# Mutating a minibinder against a LysR-family regulator

Target sequence: MNLDYLKSFYVTVKCNSISKAAKQLHLTQPGLSMQIQNLEDEVGAKLLIRSNKGVELTEEGKIVFEHATTMLSIQKNIKRSIKDLEKSKKTLSIVACKSLGEYVLPCSLYTFKEIYTDVGVK

Starting binder, 68 residues: SRAERALRRIRDRIAVEITLPNASSAEMREAARTMRAILRVEVRRAGFPDAEVLILPHPDGSATVVVA

Predicted starting complex, target first:
């Protein structure tokens, strides 16, 4: 199942307008309609009925829309989790033998934090 | 490298990890040089004039400063 086509369907239902959904998705209206048609072909059923008042869900469309919320949320969570790994901050490690480190590290860290005030120390 | 060899020689070590949020690679290099300069002063003051302070850069932009 193509998640881009699923998102296009989802946004169209939320907007109740192909025109508004196309603008939000940065697509042409024919482009959006083709993505929805591609999703319908994949599912094997019509999901939307267009009307003068916007769009209507078929019974199959209601099923797809209900599950689309979960699927798109999972996709967003995957992207967020990967981004959280990329937000792991660069580190500066100091390694010394214990006897030397105990003498030099306290003052060195204090002086360093006076220069670099927005740092975490572990 | 000399820094890598020095790091491997330290058997009973103390380590401190400093996080620099949003630091660029250039800023990390500058921070490492600053820490090295500070540690060189403190090493001499503590009575260890022969101790070396070496920078081991890592591919991810992080760095280890080795006092040996």
């Amino acid at each position: 199942m193509n998640l881009d086509y699923l998102k296009s369907f989802y946004v169209t239902v939320k907007c109740n307008s192909i025109s508004k959904a196309a603008k939000q998705l940065h697509l042409t209206q024919p482009g959006l309609s083709m993505q929805i048609q591609n999703l319908e072909d994949e599912v094997g059923a019509k999901l939307l009925i267009r009307s003068n008042k916007g769009v209507e869900l078929t019974e199959e469309g209601k099923i797809v829309f209900e599950h689309a919320t979960t699927m798109l949320s999972i996709q967003k969570n995957i992207k967020r989790s990967i981004k959280d790994l990329e937000k792991s901050k660069k580190t500066l490690s100091i390694v010394a033998c214990k006897s030397l480190g105990e003498y030099v590290l306290p003052c060195s860290l204090y002086t360093f934090k006076e220069i670099y005030t927005d740092v975490g120390v572990k | 490298s000399r820094a890598e060899r020095a790091l491997r020689r330290i058997r009973d070590r103390i380590a401190v990890e400093i996080t620099l949020p949003n630091a660029s690679s250039a800023e990390m290099r500058e921070a490492a040089r600053t820490m090295r300069a500070i540690l060189r002063v403190e090493v001499r003051r503590a009575g260890f004039p022969d101790a070396e302070v070496l920078i081991l850069p890592h591919p991810d932009g992080s760095a280890t400063v080795v006092v040996a």

The target came from a LysR-family transcriptional regulator of Bacillota and may represent a single domain. The site comprised a strand from K90 to C97, a helical stretch carrying L100, V104, L105, S108, L109 and F112, and a terminal segment including Y116, V119 and K122. The binder's first and third strands flanked the target's K90–C97 strand through backbone hydrogen bonds, while its second helix lay along the target's helical face.

All structures and binding effects here were computed, and none was tested experimentally. Each trial mutated the working design, meaning the best design up to that point, and was compared with it.

## Trial 1: L39F

With L39F, predicted binding came out weaker than for the starting design. In the binder's second helix, L39 had rested against target S108, and the phenylalanine reached further, to I94, V104 and L105. Nearby contacts shifted both ways: binder I18, for example, gained target I94 but lost L109. The ring may have crowded the interface despite touching more of it. Leucine was retained.

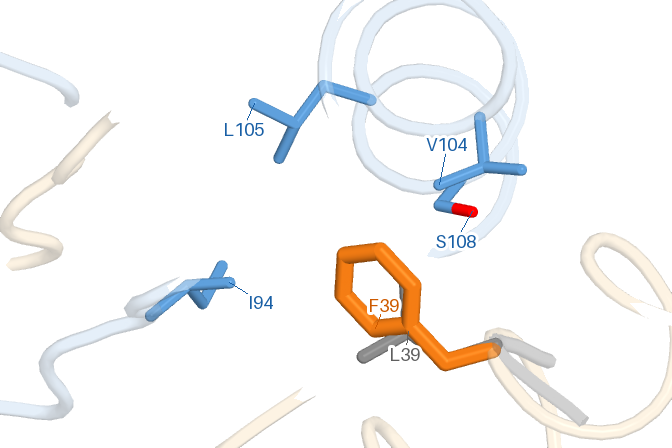
L39F near target I94, V104, L105 and S108, with the old side chain in gray, the new one in orange and target residues in blue. Here and below, any dashes link polar atoms that lie close in one sampled model; a bond that most other predictions lack is treated as absent in the text.

## Trial 2: L20I

Introduced into the working design, L20I produced no net change in predicted binding. This residue of the binder's first strand kept its backbone hydrogen bond to target K90, while its side chain exchanged Y116 for V119. Trading one hydrophobic neighbor for another at the same side-chain size appeared to be an even swap, and L20 stayed.

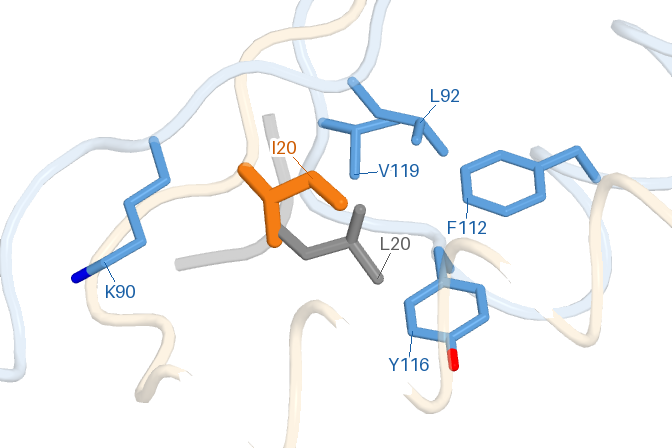
L20I with target K90, L92, F112, Y116 and V119.

## Trial 3: A63Y

The A63Y variant bound the target about as well as the working design in the model. Both residues, in the binder's third strand, made backbone hydrogen bonds to target T91 and S93, and the ring added no contact of its own. Binder L20 gained target V119 but lost its bond to K90, and binder M28 lost target L92. Position 63 seemed to contribute mainly through its backbone. Alanine was kept.

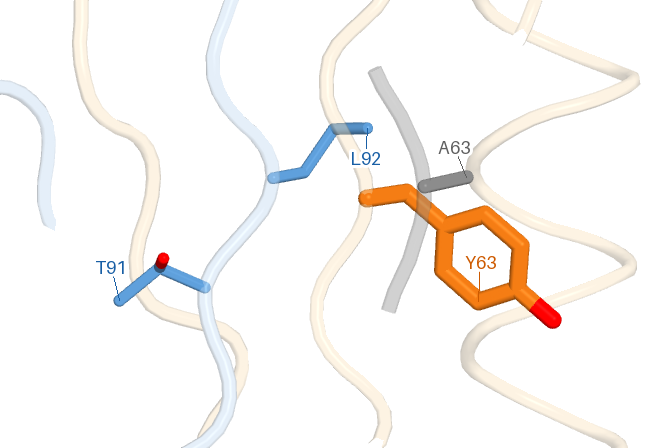
A63Y beside target T91 and L92.

## Trial 4: E17F

Bearing E17F, the binder was predicted to bind less strongly. The backbone hydrogen bond from this first-strand position to target K122 survived, but the side chain moved from T91 to S93. A hydrophobic ring was perhaps a poorer match than glutamate for these small polar residues and the nearby lysine. The mutation was dropped.

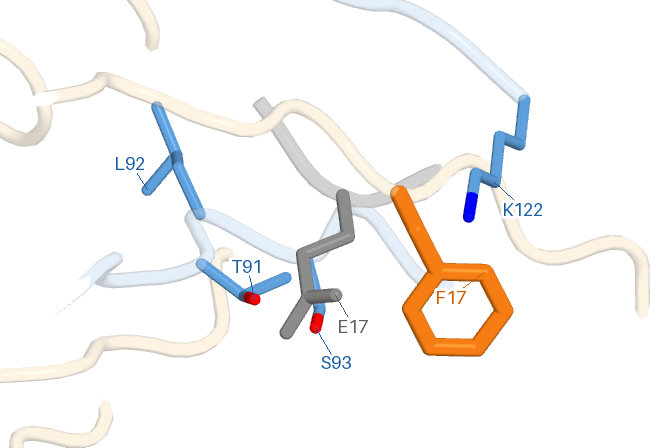
E17F with target T91, L92, S93 and K122.

## Trial 5: F48W

Predicted binding stayed put with F48W. From a binder loop, F48 had touched target L100 and Y103, whereas tryptophan touched only L100. Either aromatic could evidently cover the leucine, and the Y103 contact seemed to matter little. The working design kept F48.

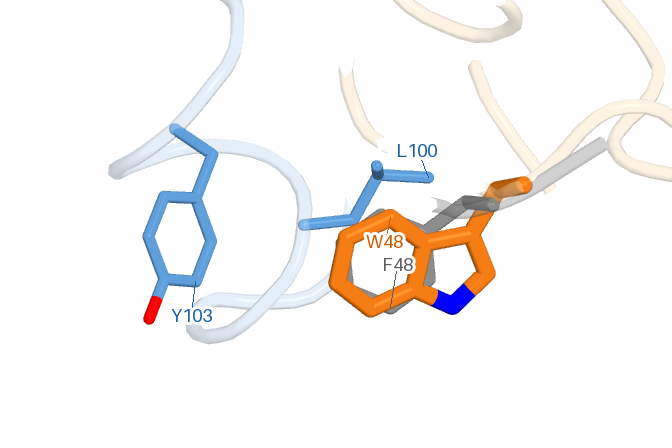
F48W near target L100 and Y103.

## Trial 6: S25E

With S25E, computed binding came out about equal to that of the working design. S25, in the binder's second helix, had only grazed target K90, and the glutamate found no lasting partner. Placing an acid near a lysine did not yield a salt bridge here, so serine remained.

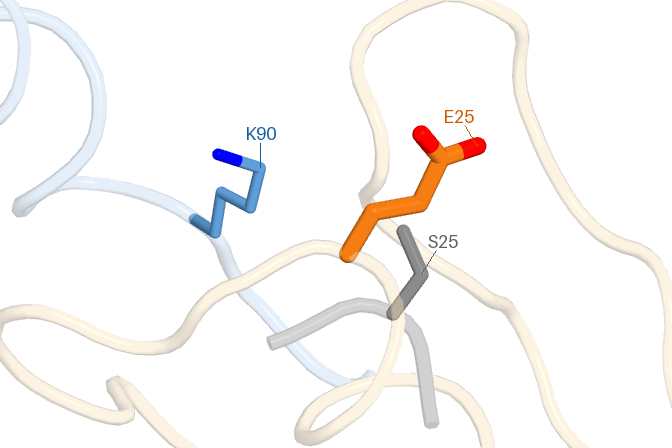
S25E and target K90.

## Trial 7: V66Y

V66Y produced a loss in predicted binding. In the binder's third strand, valine had just brushed target V95, and tyrosine made fuller contact with it. However, binder I10 lost its contacts with target V95 and A96. The ring may have displaced a loop residue that already covered this patch well. The mutation was not carried forward.

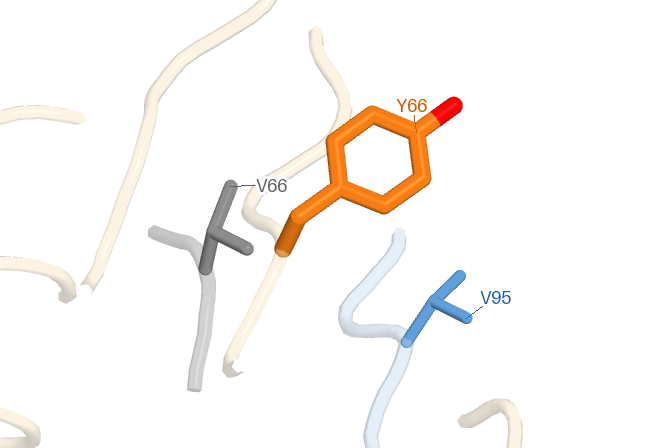
V66Y next to target V95.

## Trial 8: I18D

The I18D variant bound worse in the model. From the binder's first strand, I18 had nestled among target L92, L109, F112 and V119. Aspartate kept the backbone hydrogen bond to L92 but lost all those side-chain contacts. The backbone bonds from binder E17 to target K122 and from binder T19 to target G120 also disappeared. A short, charged group in a hydrophobic pocket probably loosened the neighboring strand pairing as well. I18 was retained.

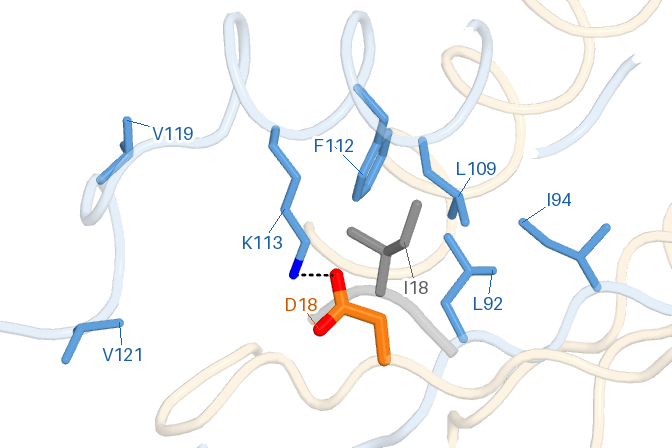
I18D among target L92, I94, L109, F112, K113, V119 and V121.

## Trial 9: R13E

Bearing R13E, the binder had essentially unchanged predicted strength. Arginine and glutamate at this first-strand position both lay against target V95. Since reversing the charge made little difference, the contact probably relied on the nonpolar stem that both side chains have. Arginine stayed.

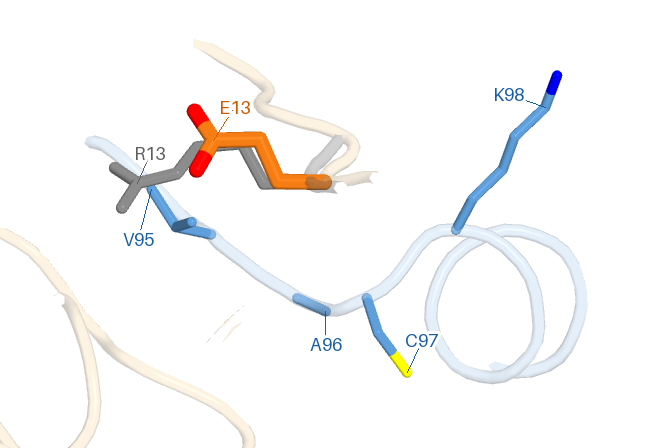
R13E with target V95, A96, C97 and K98.

## Trial 10: I18Y

Predicted binding went down with I18Y. Tyrosine preserved the backbone bond to target L92 and the contacts with L109, F112 and V119. It also reached V121 and hydrogen-bonded to the backbone of L109. Its side chain lost L92, though, and binder I14 and P21 lost target A96 and D118, respectively. The pocket seemed to suit a compact, branched hydrophobe better than a long ring, even one offering an extra hydrogen bond. Isoleucine was kept.

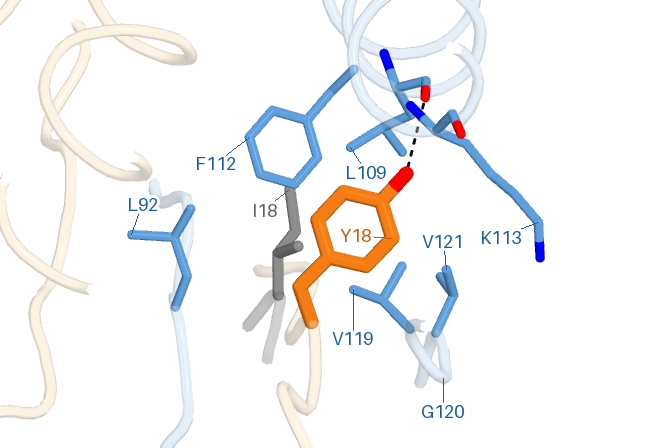
I18Y among target L92, L109, F112, K113, V119, G120 and V121.

## Trial 11: D12L

With D12L, predicted binding came out weaker. D12, in a binder loop, had both hydrogen-bonded to the backbone of target K98 and rested against that residue. Leucine kept only the backbone bond. Losing a negative charge beside the lysine was a plausible cause, although no salt bridge had been seen there. The mutation was set aside.

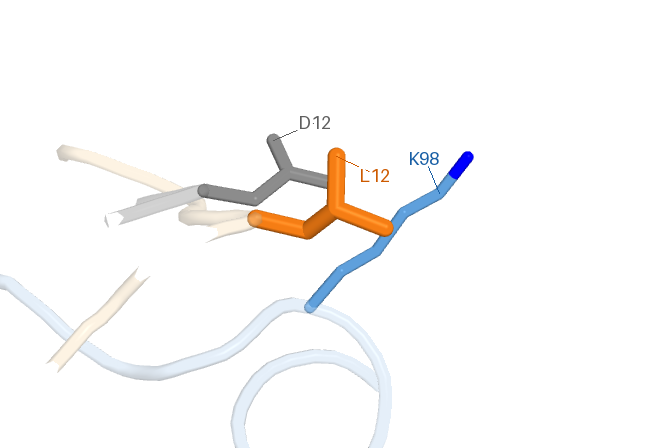
D12L beside target K98.

## Trial 12: V16R

Introduced into the working design, V16R produced a gain in predicted binding. Like valine, the arginine in the binder's first strand made a backbone hydrogen bond to target I94 and touched L109, presumably through its nonpolar stem. The only new contact was between binder I18 and target I94. That hinted at a snugger pocket, but the contacts did not clearly explain the gain. V16R became part of the working design.

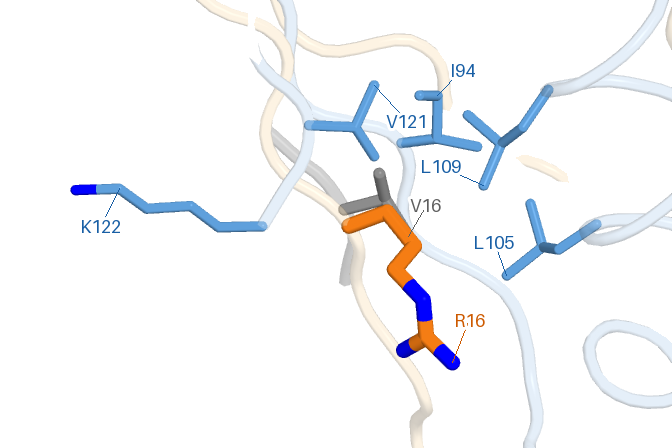
V16R with target I94, L105, L109, V121 and K122.

## Trial 13: A15E

The A15E variant bound about the same as the V16R working design in the model. Alanine in the binder's first strand had only skimmed target I94, V95 and K122, while glutamate settled against V95. Next door, binder I14 gained target E102 and lost A96. These small shifts apparently balanced out, and A15 remained.

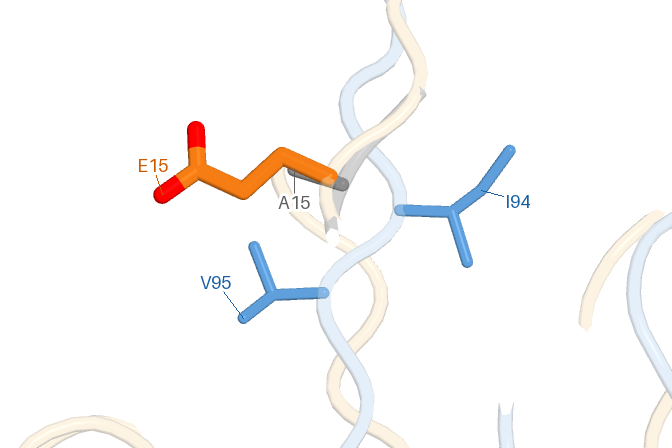
A15E near target I94 and V95.

## Trial 14: I18W

Bearing I18W, the binder was predicted to bind far less strongly. In the working design, I18 touched target L92, I94, L109, F112 and V119. Tryptophan retained only F112 and the backbone bond to L92, and binder T34 also lost target F112. The double ring was probably too bulky to sit in the pocket. Together with aspartate and tyrosine, it suggested that this position needed both nonpolar character and the proper shape. I18 stayed.

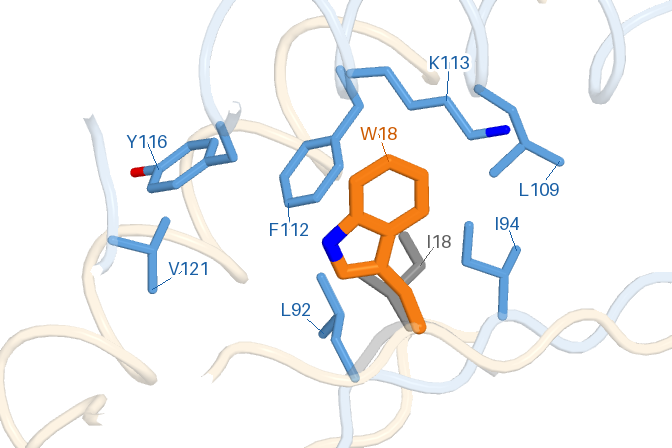
I18W among target L92, I94, L109, F112, K113, Y116 and V121.

## Trial 15: V67D

Predicted binding fell with V67D. In the binder's third strand, aspartate kept valine's backbone bond to target V95 and its contacts with A96 and L100, but now placed a charge against those nonpolar residues. Binder M35 gained target S108, while binder I10, I14 and I18 lost side-chain contacts with target V95, A96 and L92, respectively. The cost of burying a carboxylate may have unsettled the fit along the strand. Valine was retained.

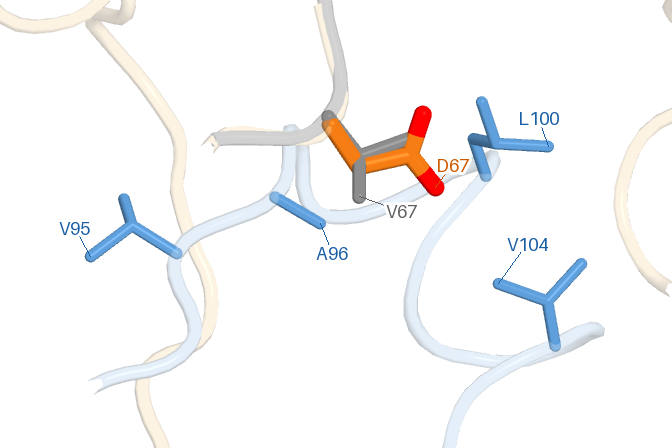
V67D with target V95, A96, L100 and V104, with the old binder laid onto the new pose.

## Trial 16: L20F

With L20F, predicted binding came out stronger than for the working design. Phenylalanine kept the backbone bond to target K90 and the contact with Y116, and added L92, F112 and V119. Binder R29 also formed a salt bridge with target D84. Where isoleucine had merely exchanged neighbors, the larger ring spanned the hydrophobic patch, which suggested there had been room to fill. L20F was carried forward.

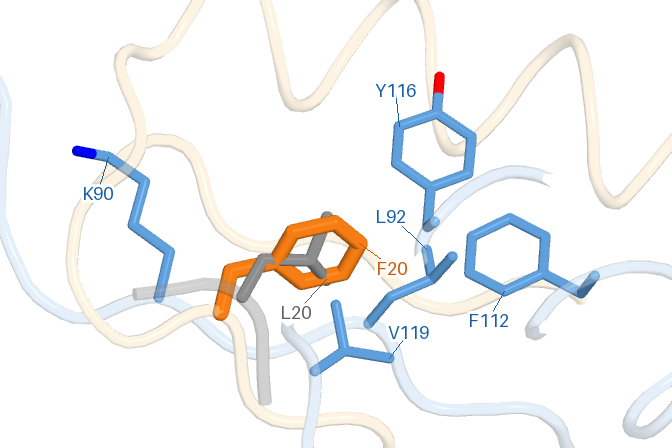
L20F with target K90, L92, F112, Y116 and V119, with the old binder laid onto the new pose.

## The final design

The best design was V16R/L20F: SRAERALRRIRDRIAREITFPNASSAEMREAARTMRAILRVEVRRAGFPDAEVLILPHPDGSATVVVA

Its predicted binding was far better than that of the starting design, and its interface was modeled with confidence. In this final model, binder R16 also touched target K122 and hydrogen-bonded to its backbone, while binder E27 and R29 formed salt bridges with target K87 and D84, respectively.

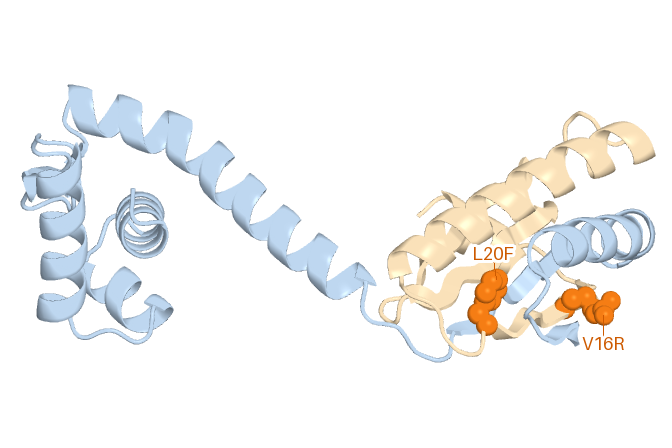
The whole final complex, with the target in pale blue, the binder in pale orange and the side chains that differ from the start as orange spheres.

## What the predictions favored

The predicted interface rested on backbone pairing along both sides of the target's K90–C97 strand, and on hydrophobic cover for target L92, I94, L109, F112, Y116 and V119. On the binder, the models favored a compact, branched isoleucine at 18, a larger phenylalanine at 20 and arginine over valine at 16. They preferred leucine at 39 and valine at 66 to the aromatics tried, and a nonpolar valine at 67. The acidic D12 and E17, near target K98 and K122, fared better than their hydrophobic replacements. Binder positions 13, 15, 25, 48 and 63 tolerated the changes tried without benefiting.

The predictions argued against putting a charge into the nonpolar sites at binder positions 18 and 67, and against rings at 17, 18, 39 and 66, above all tryptophan at 18. Added bulk was favored where it appeared to fill open hydrophobic space without displacing its neighbors.